Q: The target is a bacterial YchJ family protein: MTMECPCGSGLAYEACCQPIITGATVAPTAEALMRARYSAYTQVELEFLNESLHPDSREDSDPEGARDWAENSTWHGLEIVGTTRGGAEHDEGEVEFVATYTHQGREQVYHEIASFERVEGRWTFKEGRPGVRKPTVREEPKIGRNDPCSCGSGRKFKKCCGA

The starting minibinder is: MREVIEEIIDMIEEALDLGESQQAIRILVYDFWQEYKDEISLNEEVKRRFKKIARRSSYGVSDLMVERLEEELEKFKEMLQ

This is the structural model for those sequences.
């Protein structure tokens, strides 16, 4: 009956992200919108994902990509790393977060610093930039196959001779 | 401008072929935008296409999503004709 909210807030879904996703309430902060957007991906609430986009971002959106991501991912969790502004008294802000998921057998870490703006009283997602972490422990270097294929095709090694 | 766009297309295709993580590919595209955004923005159609590439590179790296991203890269190349 009561589902824990996928966003990891510790609240029930119907007391956390669901009212925002359904439109019963508006997100009071940028973080609340970010949590609702994450939950919407886990619940495949595609209309909310589109409606919560900043108008400037909506024109160039990729709803089919968003659908595939939502429908074909196993979501493992969301961590809010931090926020800059984005409170109830602000009109803009940033939320840094890390989401982990598996998409078609491949485990992924999605680290983003997401920008939000309030438009006509509502928080909207505007754009994201990738979070960058300084390495604290170096993985052993893997010999990359970034070089052009040795056969001279101009294609990538993996798509050519390394396939 | 054409050579710049062809370079990023080749870099993205190579990263996909190497099985780079989604995050690594997103960083590649973002860094490229930061370096070339003034040049890319001189032509609204190029800018629009690049933003579409950037958006598609933000999704998973499944075989399907790689194929869809590669389709957009080919359309980008054709636009440069």
């Amino acid at each position: 009956m009561t589902m824990e909210c996928p966003c990891g807030s510790g609240l029930a879904y119907e007391a956390c992200c669901q009212p925002i996703i359904t439109g019963a309430t508006v997100a009071p902060t940028a973080e609340a919108l970010m949590r609702a957007r994450y939950s919407a991906y886990t619940q495949v609430e595609l209309e909310f994902l589109n409606e919560s986009l900043h108008p400037d971002s909506r024109e160039d959106s990729d709803p089919e990509g968003a659908r595939d991501w939502a429908e074909n991912s196993t979501w493992h969790g969301l961590e809010i790393v931090g926020t800059t502004r984005g409170g109830a008294e602000h009109d803009e802000g940033e939320v840094e977060f890390v989401a982990t998921y598996t998409h078609q057998g491949r485990e992924q870490v999605y680290h983003e610093i997401a920008s939000f703006e309030r438009v006509e009283g509502r928080w909207t997602f505007k754009e994201g930039r990738p979070g960058v972490r300084k390495p604290t422990v170096r993985e052993e270097p893997k010999i990359g196959r970034n070089d052009p294929c040795s056969c001279g095709s101009g294609r990538k090694f993996k798509k050519c001779c390394g396939a | 401008m054409r050579e710049v766009i062809e370079e990023i297309i080749d870099m993205i295709e190579e990263a996909l072929d190497l099985g780079e993580s989604q995050q690594a590919i997103r960083i590649l595209v973002y860094d490229f935008w930061q370096e070339y955004k003034d040049e890319i923005s001189l032509n609204e159609e190029v800018k629009r296409r690049f933003k579409k590439i950037a958006r598609r590179s933000s999704y998973g790296v499944s075989d399907l999503m790689v194929e869809r991203l590669e389709e957009e890269l080919e359309k980008f190349k054709e636009m440069l004709q």

A: All the structures and changes in binding discussed here are predictions, not measurements.

Q: What does the binder mutation Q23->V do?

A: It is predicted to be very damaging. Q23, in the binder's second helix, lies against target H111 and hydrogen-bonds to its backbone. The mutant cannot be placed reliably on the target, perhaps because valine's short, nonpolar side chain cannot make that bond.

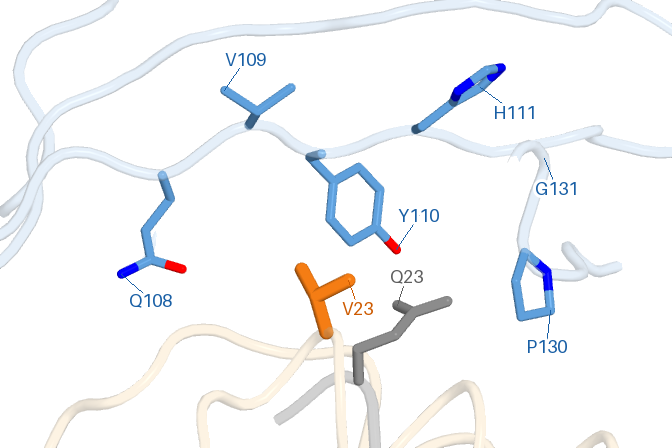
Q23->V near target Y110, H111 and P130, with the old side chain gray, the new one orange and target residues blue. These views use one predicted model apiece and draw its polar contacts as dashes; the description keeps to bonds found in a majority of the models.

Q: What about Q22->N, Q23->E and R55->K together?

A: The predicted effect is negative. Originally, binder Q22 hydrogen-bonds to target Y101, while Q23 and R55 bond to the target backbone at H111 and D60. Altered reach or charge could disturb these bonds, but the mutant's placement is uncertain and no single mutation can be blamed.

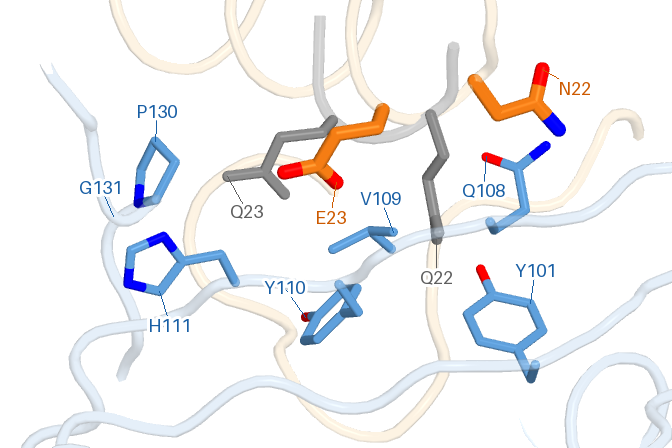
Q22->N and Q23->E laid onto the earlier pose, near target Y101, Q108 and H111.

Q: And D17->G, R26->A and R56->K?

A: This is a poorer predicted binder, with no dependable pose. The mutations remove salt bridges from binder D17, R26 and R56 to target K159, E112 and D62, respectively. R26 also lay against target Y110 and P130, which alanine may be too small to reach.

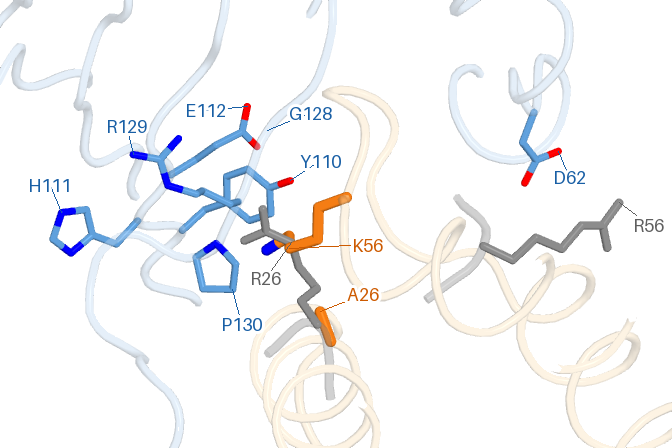
R26->A and R56->K with target D62, Y110, E112 and P130.

Q: How does Q23->Y fare?

A: It is far inferior by the score, and its position on the target is unresolved. Since both a small side chain and a large ring do badly here, glutamine's hydrogen bond to the backbone of target H111 probably matters.

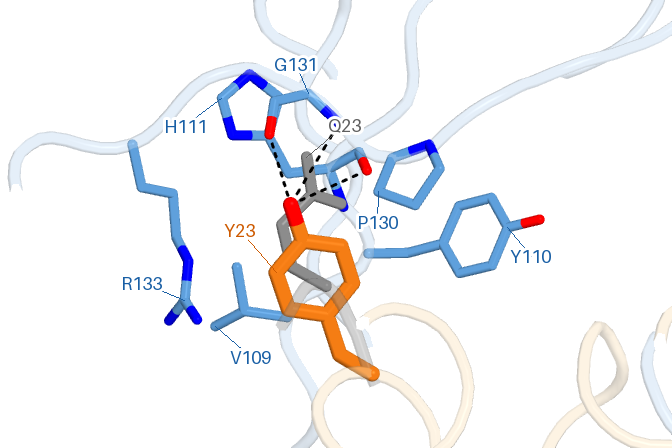
Q23->Y beside target V109, H111 and P130.

Q: What happens with D17->Q, E20->Y and Y59->H?

A: The combination is predicted to be damaging. Binder Y59, in a loop, nestles against target G65, A66 and W69 and hydrogen-bonds to the backbone of D62. Histidine may fill that space less well, but the binder also loses acidic groups near target K159 and R106, and the new contacts are uncertain.

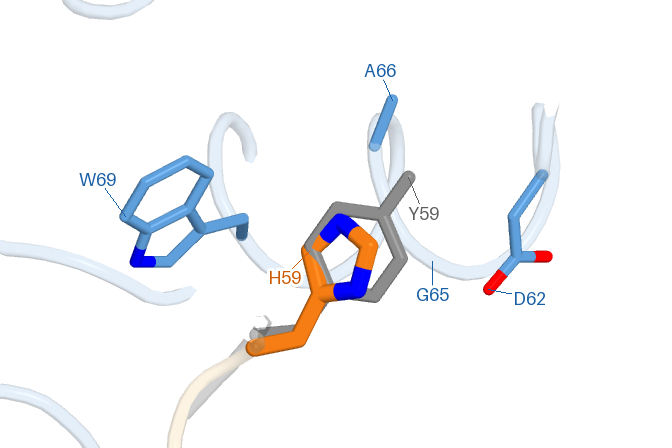
Y59->H among target D62, G65, A66 and W69.

Q: What does R68->K do?

A: It is predicted to be tolerated, without gain, so it is not kept. Arginine, in the binder's fourth helix, forms salt bridges with target D62 and E64. Lysine retains the one to E64, suggesting that a positive charge serves adequately here.

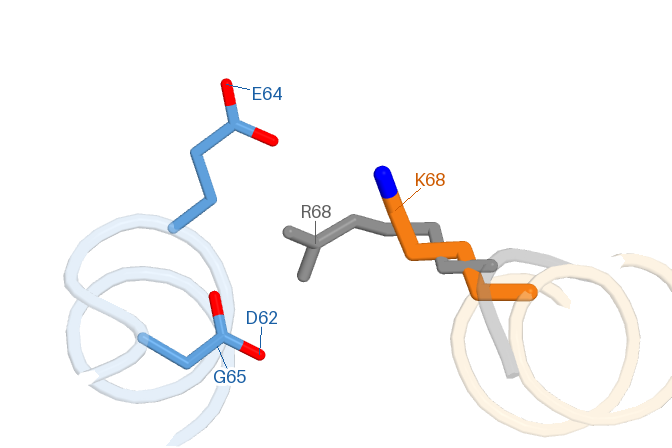
R68->K beside target D62 and E64.

Q: How about D17->W, R26->E and D63->Y?

A: The predicted effect is strongly negative, and no reliable arrangement emerges. Reversing binder R26's charge plausibly repels its former partner, target E112. The new aromatic groups could contribute too, replacing a salt bridge to target K159 and a glancing contact with Q104.

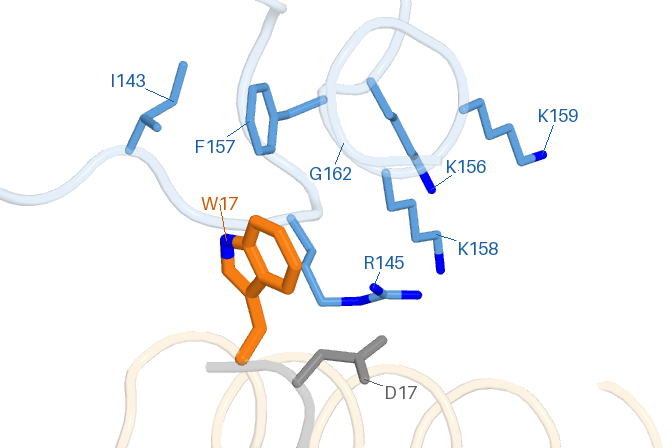
D17->W near target R145, K156 and K159.

Q: And Q22->S, Q23->M and R26->A?

A: This is a much poorer predicted binder, whose placement cannot be trusted. The binder's second helix loses the side chains that bonded to target Y101, E112 and the H111 backbone. Stripping out that polar network is a likely cause.

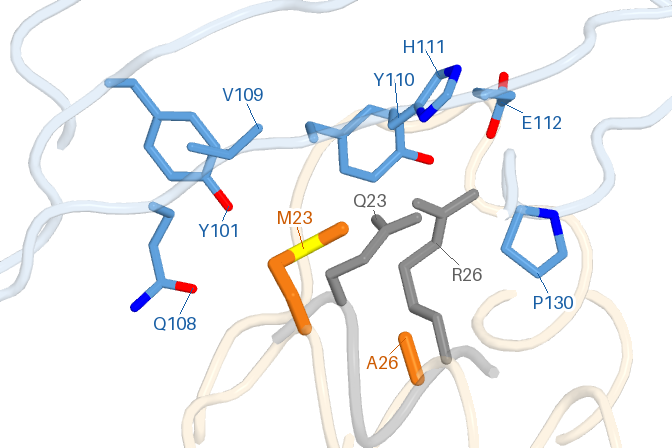
Q23->M and R26->A laid onto the earlier pose, near target Y110, H111 and E112.

Q: What comes of D17->V, R48->K and R55->K?

A: They are predicted to be tolerated, with little change, and the starting sequence remains the best design so far. In a shifted pose, binder V17 loses touch with target K156 and K159, while K55 retains contact with target D62 but not the bond to D60. Position 48 makes no lasting contact either way. The lost interactions therefore seem dispensable here.

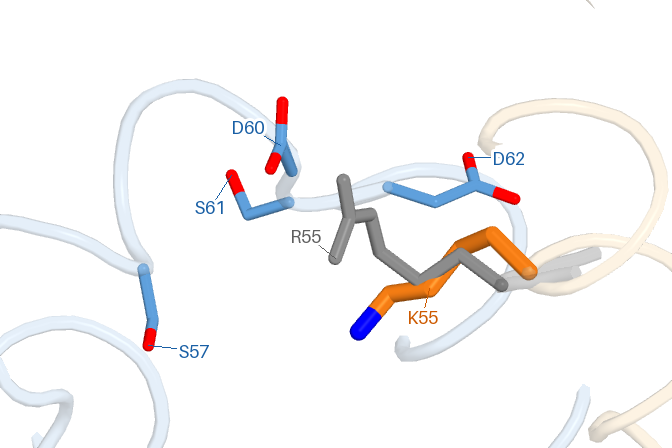
R55->K beside target D60, S61 and D62.

Q: What about D10->Q, E14->S and E70->Q?

A: The predicted effect is about neutral, and they are not kept. These binder acids had little contact to lose, with only E14 brushing target K156. Afterwards the pose shifts, binder Q10 grazes target R155, and binder S62 leaves target Q104.

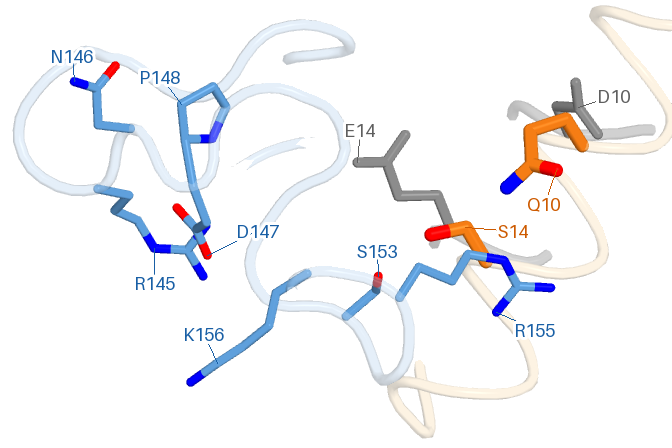
D10->Q and E14->S near target R145, R155 and K156.

Q: What does G19->T do?

A: It is predicted to be advantageous, giving a new best design so far. The loop glycine's backbone hydrogen-bonded to target R106, whereas threonine has no stable partner. The binder shifts, and its E7, D10 and E14 gain salt bridges to target K158, K159 and R145. It gives up R56's bridge to target D62 and some packing against target Q104 and D68. The benefit may be indirect, with a less flexible loop favoring this placement.

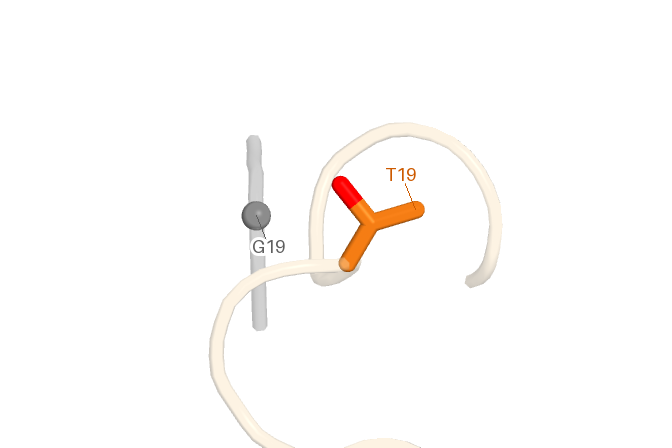
G19->T, with the old binder laid onto the new pose.

Q: With T19 in place, what about S21->K, Y36->W and R56->P?

A: That mutant is far inferior by the score. Binder position 21 still grazes target Q108, while position 36 loses faint contacts with target N146 and K156. P56 trades arginine's light touch on target D62 for a backbone bond to G128. Proline may distort the third helix, which would fit the altered pose and the loss of binder R68's bridge to target E64.

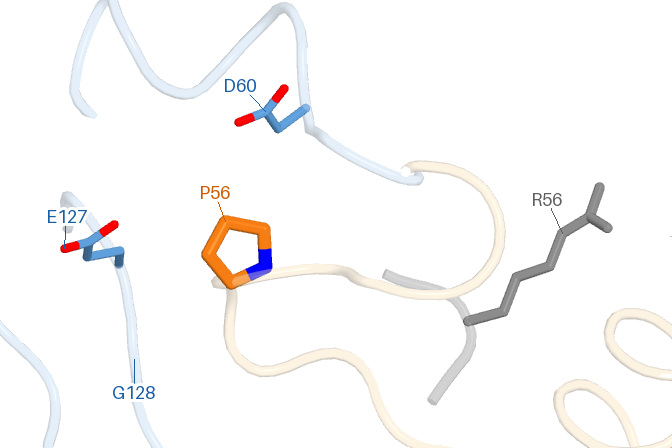
R56->P near target D60, E127 and G128, with the old binder laid onto the new pose.

Q: How do Y30->W, S58->N and L64->I fare?

A: They give a better predicted binder, and all are carried forward. Binder W30 rests on target R129 and P130 as tyrosine did, offering a broader ring. N58 gains a backbone hydrogen bond to target Y110, and position 64 switches from target E64 to D68. Any of these might offset binder Q22's lost contacts with target Y101 and Y110.

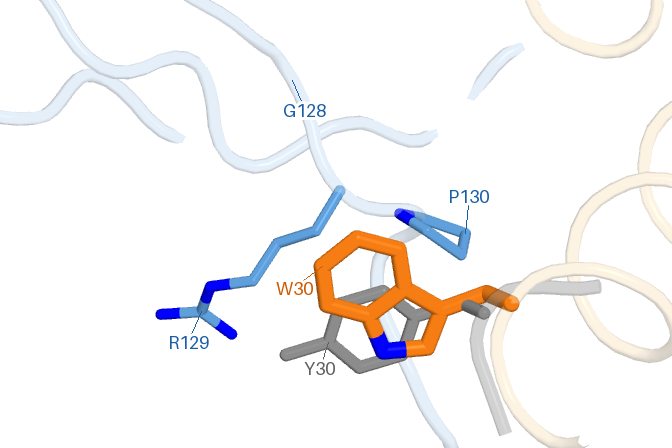
Y30->W beside target G128, R129 and P130.

Q: And E7->N, L28->K and V61->A?

A: Together they are predicted to be very damaging. Binder E7's salt bridges to target K156 and K158 disappear, as does L28's slight contact with target R145. Loop residue V61 fitted against target D68, W69 and H103, whereas alanine makes only a backbone bond to H103. Lost charge pairing and lost packing are both plausible causes.

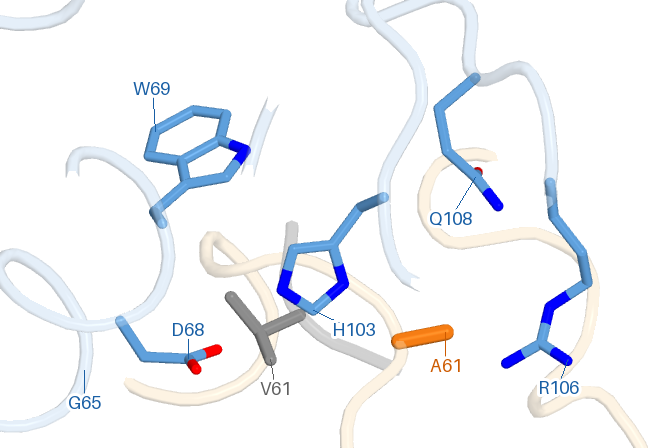
V61->A among target D68, W69 and H103.

Q: What happens with S21->Q, Y36->L and Y59->W?

A: The predicted effect is strongly negative. Binder position 21 stops brushing target Q108, and L36 lacks tyrosine's hydrogen bond to target N146. As the pose moves, W59 leaves the target patch around G65, A66 and W69 for Y110 and F125. Tryptophan may be too bulky for the original site, though its effect is not isolated.

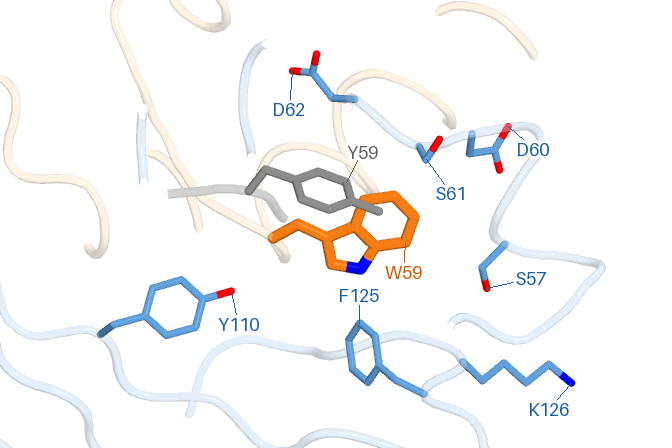
Y59->W near target D62, Y110 and F125, with the old binder laid onto the new pose.

Q: What does Q22->N do alone?

A: It makes a poorer predicted binder. Both residues form the same backbone hydrogen bond to target Q108, so the contacts do not explain the preference for the longer side chain.

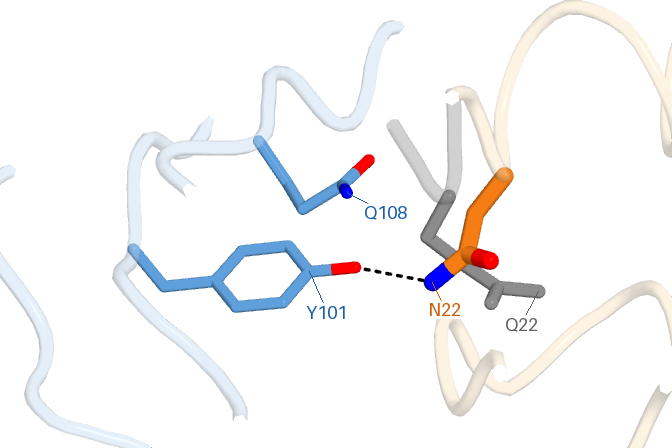
Q22->N beside target Y101 and Q108.

Q: And R26->V?

A: It is predicted to be damaging. Valine still lies against target Y110 and P130, but loses the salt bridge to E112 and the bond to H111's backbone. Binder Q22 regains target Y101 and Y110, while binder N58 loses its bond to Y110. Packing alone seems not to replace arginine's charged, hydrogen-bonding tip.

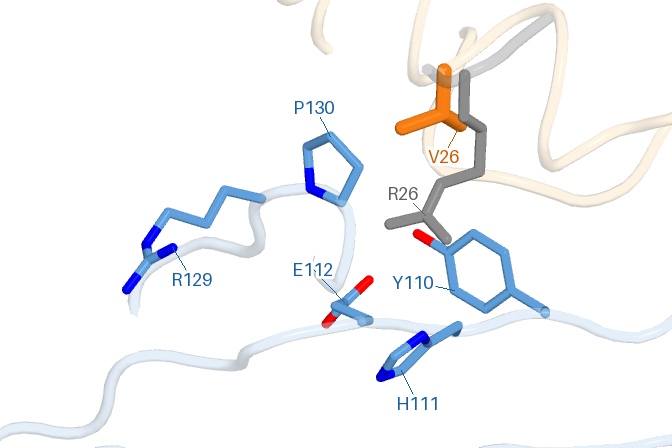
R26->V among target Y110, H111, E112 and P130.

Q: What about A24->D, A54->K and R55->N?

A: The predicted effect is positive, and this becomes the best design so far. Binder positions 24 and 54 have no persistent target contact before or after. N55 keeps the hydrogen bond to target D60's backbone but leaves S61, while neighboring binder R56 settles against target D62 and bridges to E64. The shorter residue may make room for R56, although credit cannot be assigned to one mutation.

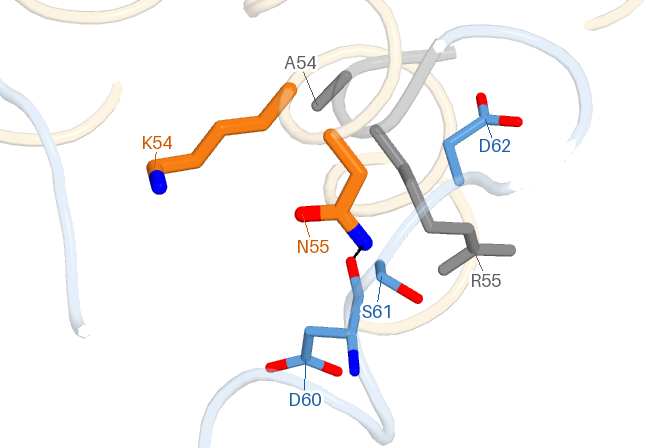
R55->N and A54->K near target D60, S61 and D62.

Q: Which design is best overall?

A: The one carrying G19->T, A24->D, Y30->W, A54->K, R55->N, S58->N and L64->I. It is a far better predicted binder than the start, with a confidently modelled interface. Its sequence is: MREVIEEIIDMIEEALDLTESQQDIRILVWDFWQEYKDEISLNEEVKRRFKKIKNRSNYGVSDIMVERLEEELEKFKEMLQ

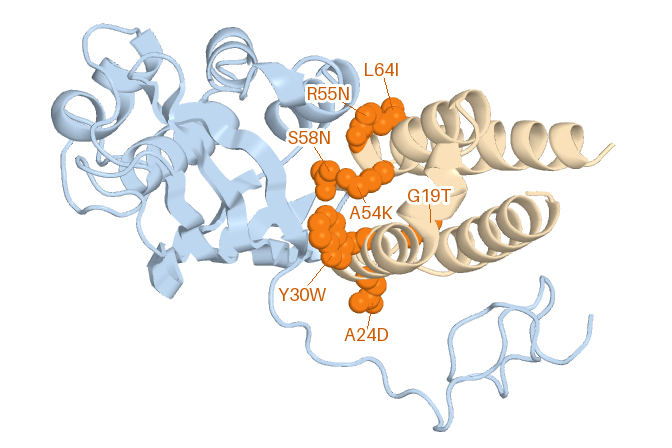
The final complex, with the target pale blue, the binder pale orange and side chains that differ from the start as orange spheres.

Q: What does this target want from a binder?

A: The predictions favor a second helix with long polar side chains along the target strand from Q108 to E112. That means glutamine at binder positions 22 and 23, and arginine at 26 to reach target E112 and the H111 backbone. Beside them, binder I27 and an aromatic ring at 30 cover target P130.

They also favor binder Y59 against target G65, A66 and W69, and positive charges at 56 and 68 facing the target's acidic D62 and E64. Threonine is preferred to glycine at binder position 19, apparently through its effect on the pose. The other retained mutations are supported only as groups.

The clearest things to avoid in the binder are valine or tyrosine at 23, shortening Q22 and removing R26's charge. Proline at 56, histidine or tryptophan at 59 and alanine at 61 also appear in poorer predicted binders, though always alongside other mutations.